Student: The target is a metalloprotease from Pseudomonadota, or possibly one domain of it: MYITGSEPMIPKSGNEKLDFALAQTLAKISDVFDVLPGFAYYDDSDGLNAYATPAVRLNRSDGTVLFGQRLLNRLMSGPENPDASVAAVCAHEFGHIVQHRKGLTQNLLAGQPTVKRAELQADFFAGYFAGVRKLQRANFPAAVFAMTQYNFGDNMINNPSHHGTPPERSDAITAGFKTAFTEKKSFAEALVSATNYVMQL

The starting binder is: RRFDRERRELQNELHFLKKQIEILFADDDPRYRAAQRRLRRLVREIENSDDLEEIKRKLKKLKKLFRKAAREFE

This is the structural model for those sequences.
């Protein structure tokens, strides 16, 4: 699987209802994380994936998130709440935008053999988002949201040599969820908690 | 060797499902406590089993019951 960071952007999914629902979700993620990346799709024929780049490729200030078309189709084929599954991947990638925006990435990678700390922190942020949404809407599908990362553990977005083990990922998501839902922490507080969480790994 | 890749994968899957159950029932809604107890009981049965085929069977059941609960409660 090869991601160059320059993949041609595709502005719409081909499903107008999905595009509208996703835009609403992206706006909520942007609000909770206080970041404003561009969002587009790309051709992920070489392997299902999504990614974040600090490069500003669209009319938005905080880099760009690109979502693979094949990954989108795969997630939308799921029998459970597929919108929550797509949102989970987006929240994880927006978590990387937070890392770039706050200058965290270098410290997360320093002295480490893999990108595991950065990936688990993005999982923590995704869990945090789910917790905030659950506080706002009791029927927000937080458990399905968290399930997405496990179900694609052997895909390129879940490369085991780089992303942490499935238990580590589920623990990070759960810790982030509790930070919002149980502890009622702000995102500024959660950022500190998420950093401390992964630096102890 | 005896604790091979397959047993480790099943243990990882159980760990993941336990966390999902925790999230699904995080609001502690009394309407759903019976479902929560049923799922937790099945988790305990899997944890206490030494029989790999029993573990596989019960994990399939746990996943099915979890997905049913998630559709109903979320």

All the structures and effects we discuss come from computation rather than experiment.

The first mutation is glutamate 22 to proline, in the binder's first helix, where Glu22 forms a salt bridge with the target's Lys178. Is this variant predicted to bind more strongly than the starting design?

Tutor: No, far more weakly, and it has no reliable modelled position on the target. Proline cannot pair with lysine and lacks the backbone NH that a helix needs, so it probably disrupts the helix too. Glu22 stays.

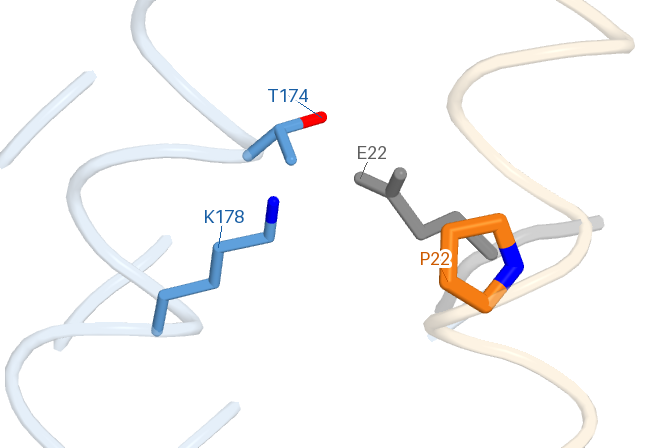
Glutamate 22 to proline near the target's Thr174 and Lys178, with the old side chain gray, the new one orange and target residues blue. Here and below, any dashes link polar atoms that lie close in one sampled model; only those that persist from model to model count as bonds in the text.

Student: Is alanine 26 to phenylalanine expected to increase affinity? Ala26 sits in the loop after that helix, against the target's Phe177 and Phe181.

Tutor: No, a large decrease is expected. The ring keeps both neighbours and reaches the target's Lys178 and Thr182, but is probably too bulky to sit there comfortably. The starting binder remains our working design.

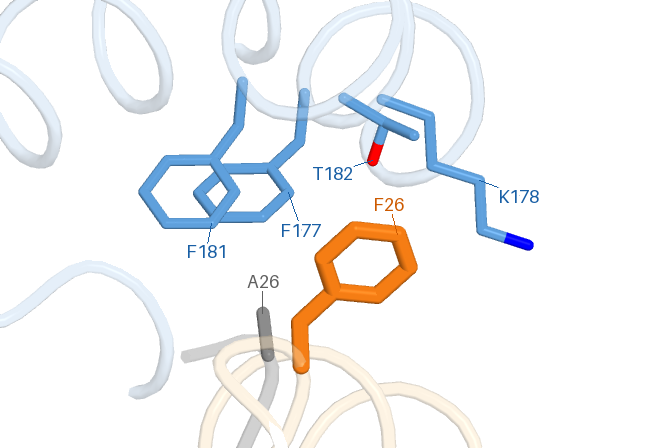
Alanine 26 to phenylalanine, with the target's Phe177, Lys178, Phe181 and Thr182.

Student: In the first helix, Gln20 hydrogen-bonds to the backbone of the target's Ala143 and touches its Met147. Does glutamine 20 to serine retain, exceed or fall short of the working design's predicted binding?

Tutor: It exceeds it and becomes the working design. Yet Ser20 only grazes Ala143. The binder's Asn12 gains the target's Pro166, while its Phe16 and Lys19 lose the target's Ser170. The helix may settle differently, but these contacts don't explain the gain.

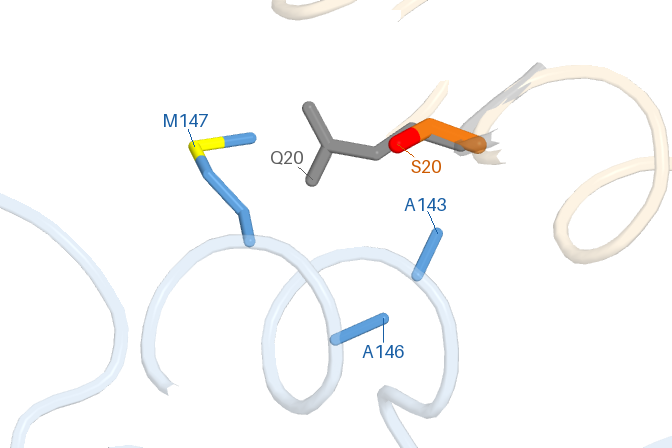
Glutamine 20 to serine, with the target's Ala143, Ala146 and Met147.

Student: Asn12, earlier in that helix, now rests on the target's Pro166 and Pro167. My colleague thinks asparagine 12 to leucine would bind more poorly. Do the predictions agree?

Tutor: Yes, much more poorly, so Asn12 stays. Leucine keeps only Pro167. Elsewhere, the binder's Ile23 gains the target's Thr174 and its Phe66 loses the target's Ala143. Such modest changes leave the size of the drop unexplained.

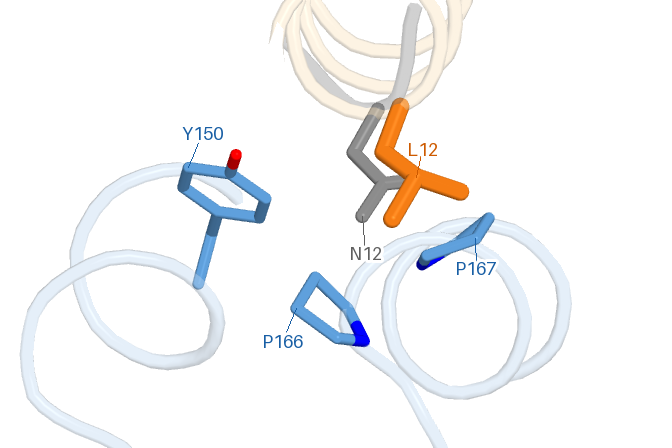
Asparagine 12 to leucine, with the target's Tyr150, Pro166 and Pro167.

Student: One helical turn along, Phe16 lies against the target's Ala146, Met147 and Tyr150. Is the phenylalanine 16 to valine variant a stronger binder in the model?

Tutor: Yes, stronger, and we carry it forward. Valine gives up Ala146, keeps the other two and adds the target's Pro166 and Ser170. The binder's Lys19 regains Ser170, and its Ser20 now touches Met147 and hydrogen-bonds to the target's Ala143 backbone, though its Glu74 stops packing against Ala143. A smaller hydrophobic side chain probably lets the helix sit more snugly.

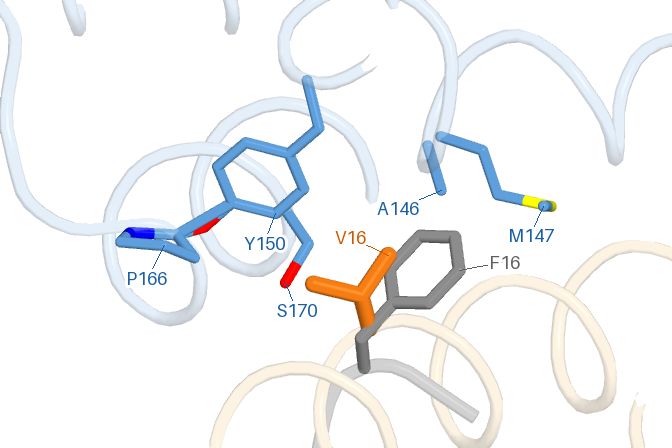
Phenylalanine 16 to valine, with the target's Ala146, Met147, Tyr150, Pro166 and Ser170.

Student: Is asparagine 12 to aspartate expected to raise affinity? At this point Asn12 touches only the target's Pro167.

Tutor: No change is expected. Aspartate has nearly the same shape and makes the same contact, and its charge finds no partner. The working design keeps Asn12.

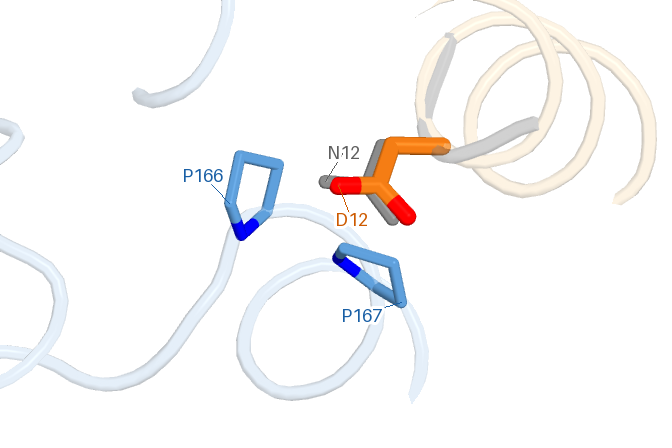
Asparagine 12 to aspartate, with the target's Pro166 and Pro167.

Student: Now asparagine 12 to aspartate comes with serine 20 to arginine and phenylalanine 73 to valine. Asn12 touches the target's Pro167, Ser20 its Ala143 backbone and Met147, and Phe73, in the third helix, just brushes its Asn139. How does predicted binding compare?

Tutor: It exceeds that of the working design, so all three mutations are kept. Arg20 holds serine's contacts, packs against Ala143 and forms a salt bridge with the target's Glu80. Asp12 and Val73 touch what their predecessors did. The binder's Val16 loses the target's Met147 and Tyr150, and its Phe66 loses Ala143. The new charge pair is a plausible cause, but no variant isolates it.

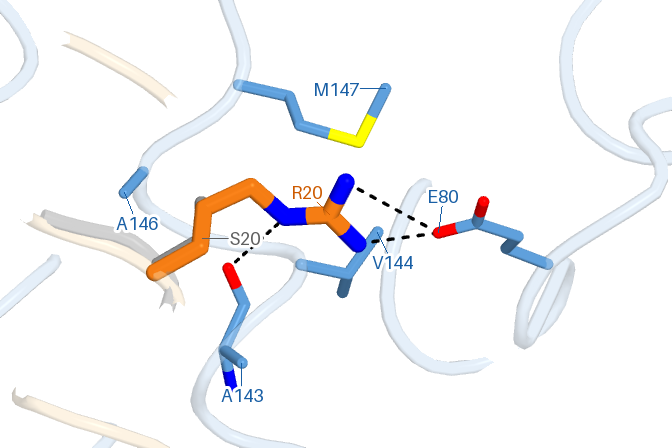
Serine 20 to arginine, with the target's Glu80, Ala143, Val144, Ala146 and Met147.

Student: Ala26 still lies on the target's Phe177 and Phe181. Would alanine 26 to valine weaken binding, as my colleague suspects?

Tutor: No, predicted binding is comparable, and Ala26 stays. Valine keeps both rings and adds the target's Lys134. There seems to be room for a little more bulk, though not for phenylalanine.

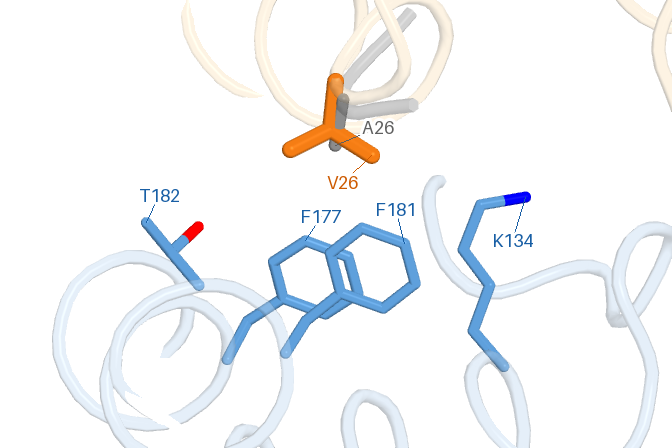
Alanine 26 to valine, with the target's Lys134, Phe177, Phe181 and Thr182.

Student: Next come histidine 15 to serine, leucine 24 to phenylalanine and phenylalanine 66 to valine. In the first helix, His15 touches the target's Pro167 and hydrogen-bonds to its Asp171, while Leu24 skims its Lys134 and Ala143. Phe66, in the third helix, skims its Glu80 and Ala143. Is this a stronger predicted binder?

Tutor: No, a far weaker one, and it is dropped. Ser15 keeps Pro167 but loses Asp171, Phe24 stays marginal, and Val66 makes no lasting contact. The binder's Arg20 and Glu74 also lose their hydrogen bonds to the target's backbone at Ala142 and Ala143. These lost bonds probably matter, but the blame can't be divided among the mutations.

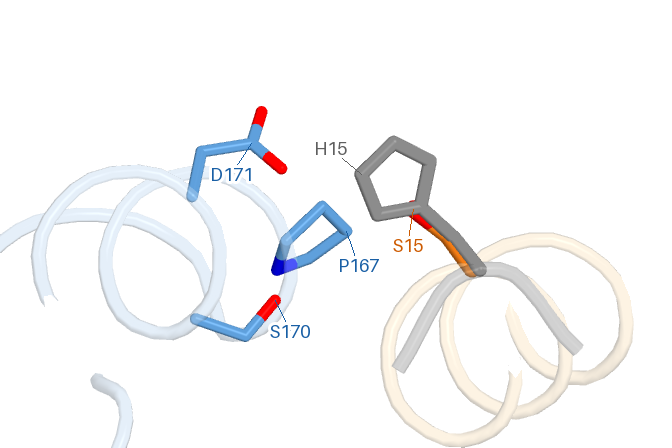
Histidine 15 to serine, with the target's Pro167, Ser170 and Asp171.

Student: Glu74, the binder's last residue, rests on the target's Pro141 and hydrogen-bonds to the backbone of its Ala142 and Ala143. Should we expect higher affinity from glutamate 74 to methionine?

Tutor: No, about the same, so Glu74 stays. Methionine keeps Pro141 without the hydrogen bonds. The binder's Leu24 now packs on Ala143, while its Arg67 loses a salt bridge with the target's Glu80. Hydrophobic packing may make up for the polar losses.

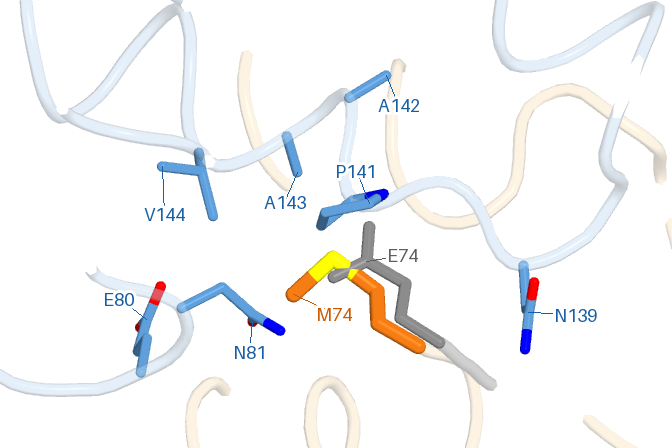
Glutamate 74 to methionine, with the target's Glu80, Asn81, Asn139 and Pro141 through Val144.

Student: Glu22 still pairs with the target's Lys178. Does glutamate 22 to glutamine retain, exceed or fall short of the working design's binding?

Tutor: It is predicted to retain it, and we keep Glu22. Glutamine hydrogen-bonds to Lys178, which suggests that a neutral polar partner of the same length can replace the charge.

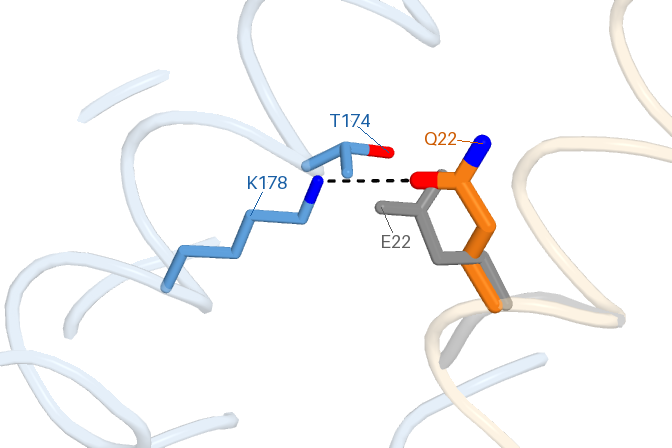
Glutamate 22 to glutamine, with the target's Thr174 and Lys178.

Student: Arg67, in the third helix, forms a salt bridge with the target's Glu80. My colleague expects arginine 67 to lysine to bind more poorly. Is that so?

Tutor: No, the two are comparable in the model, and Arg67 stays. Lysine, also long and positive, makes the same salt bridge, and the binder's Arg20 picks up the target's Ala146 without evident benefit.

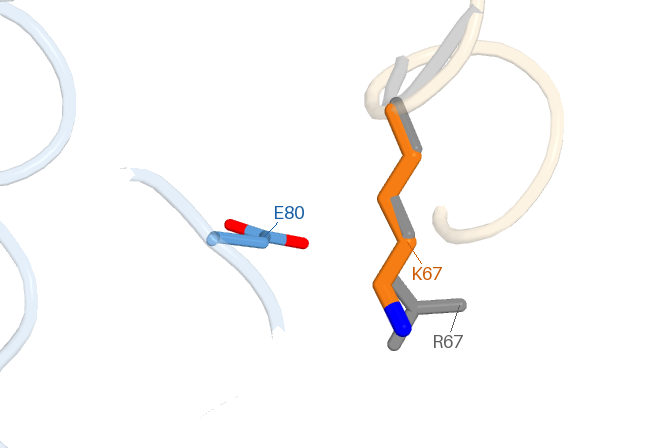
Arginine 67 to lysine, with the target's Glu80.

Student: Take valine 16 to serine, leucine 24 to valine and glutamate 74 to glutamine. Val16 touches the target's Pro166 and Ser170, Leu24 grazes its Lys134 and Ala143, and Glu74 holds its Pro141 and the backbone just beyond. Is the variant predicted to be stronger?

Tutor: No, far weaker, and none is kept. Ser16 touches the target's Tyr150 instead, Val24 remains peripheral, and Gln74 keeps only Pro141. The binder's Glu13 gains a backbone hydrogen bond with Tyr150, but its Lys19 loses Ser170 and a salt bridge with the target's Asp171, and its Arg20 loses the bond to Ala143. Losing valine's hydrophobic bulk may unseat the helix, though the other mutations could contribute.

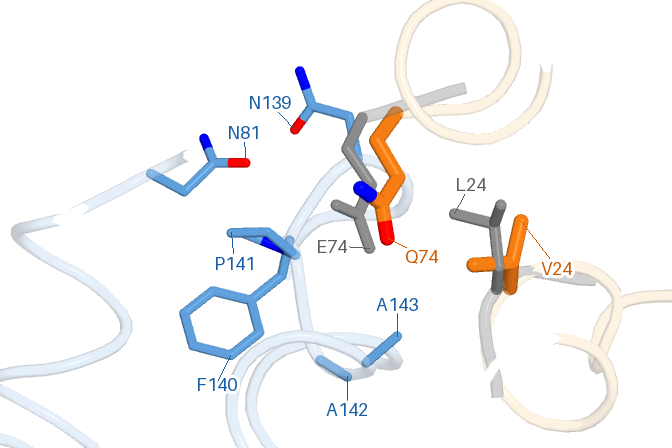
Glutamate 74 to glutamine and leucine 24 to valine, with the target's Asn81 and Asn139 through Ala143.

Student: Asp12 touches just the target's Pro167. Is aspartate 12 to tyrosine expected to increase affinity?

Tutor: No change is expected, so Asp12 stays. Tyrosine spreads across the target's Thr165, Pro166 and Pro167, while the binder's Val16 loses the target's Ser170, perhaps an even trade. Since this large ring is tolerated, size alone can't explain the leucine result.

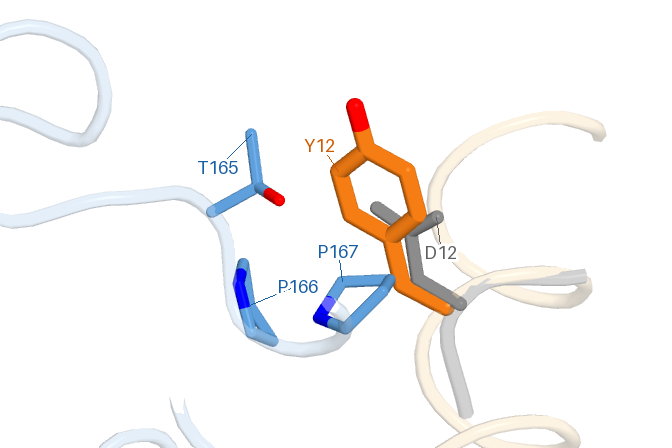
Aspartate 12 to tyrosine, with the target's Thr165, Pro166 and Pro167.

Student: In the loop, Asp27 leans on the target's Phe181. Where does aspartate 27 to asparagine stand against the working design?

Tutor: It retains the predicted binding, and Asp27 stays. Asparagine keeps Phe181 and hydrogen-bonds to the backbone of the target's Ala138. At this edge, such a bond may simply replace one with water.

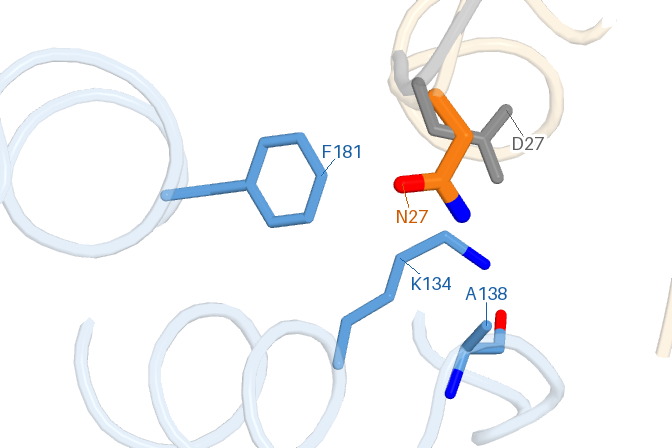
Aspartate 27 to asparagine, with the target's Lys134, Ala138 and Phe181.

Student: Leu24 makes only glancing contact with the target's Lys134 and Ala143. Is my colleague right that leucine 24 to phenylalanine, by itself, would bind more poorly?

Tutor: Yes, according to the prediction, so Leu24 stays. The ring gains no contacts. The binder's Arg20 loses its hydrogen bond to Ala143, and its Glu74 loses the target's Pro141 and the bond to Ala142. The bulk probably displaces these neighbours, which may account for part of the larger drop in the earlier variant containing Phe24.

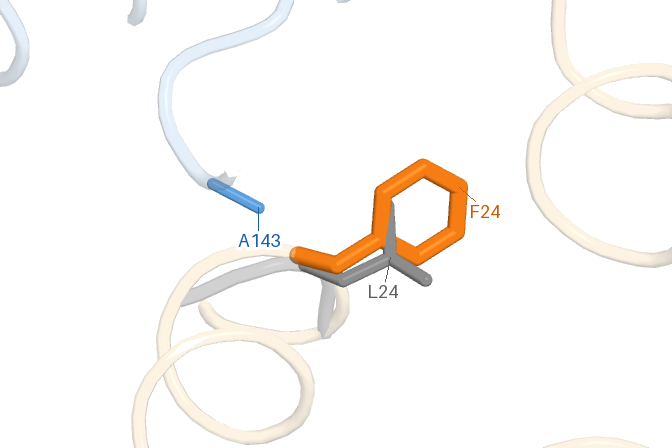
Leucine 24 to phenylalanine, with the target's Ala143.

Student: Consider alanine 26 to serine, aspartate 27 to glycine and arginine 67 to methionine. Ala26 touches the target's Phe177 and Phe181, Asp27 its Phe181, and Arg67 pairs with its Glu80. Is this variant stronger in the model?

Tutor: No, equivalent, and the working design stands. Ser26 keeps both rings, Gly27 only brushes Phe181 and the target's Lys134, and Met67 touches Glu80 without a salt bridge. The binder's Arg20 packs less against the target's Ala143. The charges at 27 and 67 look dispensable, although opposing effects could cancel.

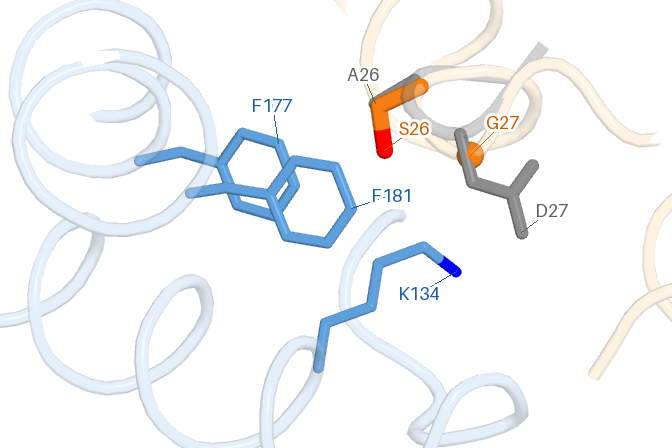
Alanine 26 to serine and aspartate 27 to glycine, with the target's Lys134, Phe177 and Phe181.

Student: Is glutamate 22 to histidine expected to increase affinity, given Glu22's salt bridge with the target's Lys178?

Tutor: No, a large decrease is expected, so Glu22 stays. Histidine finds no stable contact, the binder shifts on the target, and its Glu74 loses the bonds to the target's Ala142 and Ala143. The shorter, stiffer side chain probably can't engage Lys178 as glutamate and glutamine do.

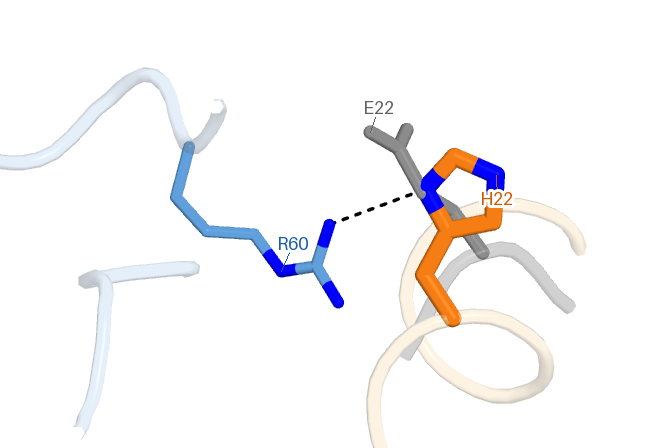
Glutamate 22 to histidine, with the old binder overlaid on the new pose and the target's Arg60 drawn.

Student: Which design is best overall?

Tutor: The working design with Asp12, Val16, Arg20 and Val73, which has a confidently modelled interface and is predicted to bind far better than the start: RRFDRERRELQDELHVLKKRIEILFADDDPRYRAAQRRLRRLVREIENSDDLEEIKRKLKKLKKLFRKAAREVE

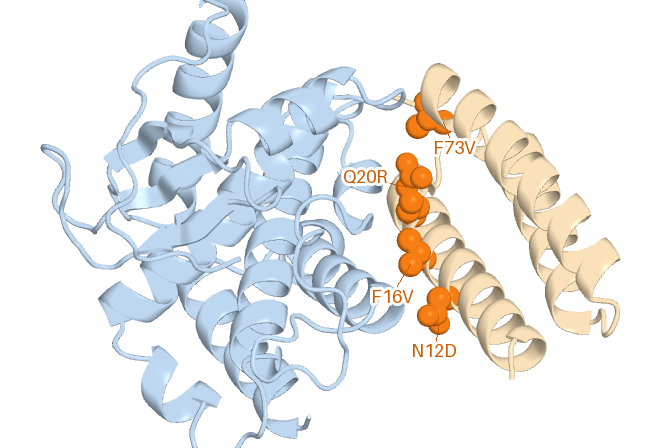
The final complex, with the target pale blue, the binder pale orange and side chains that differ from the start as orange spheres.

Student: What does this target want from a binder?

Tutor: The predictions favor an interface carried mainly by the first helix. Binder position 16 suits a compact hydrophobic residue, and position 22 a flexible polar partner for the target's Lys178, either glutamate or glutamine. Arg20 reaches the target's Glu80 and Ala143 backbone, though its benefit is seen only in combination. His15 and Lys19 engage the target's Asp171, and Ile23 covers its Ala142, Ala143 and Phe177, but none of these three is varied alone. Position 26 should stay small against the target's Phe177 and Phe181.

Binder positions 27, 67 and 74 appear more forgiving, and 12 accepts asparagine, aspartate or tyrosine. The predictions argue against leucine at 12, proline or histidine at 22, and phenylalanine at 16, 24 or 26.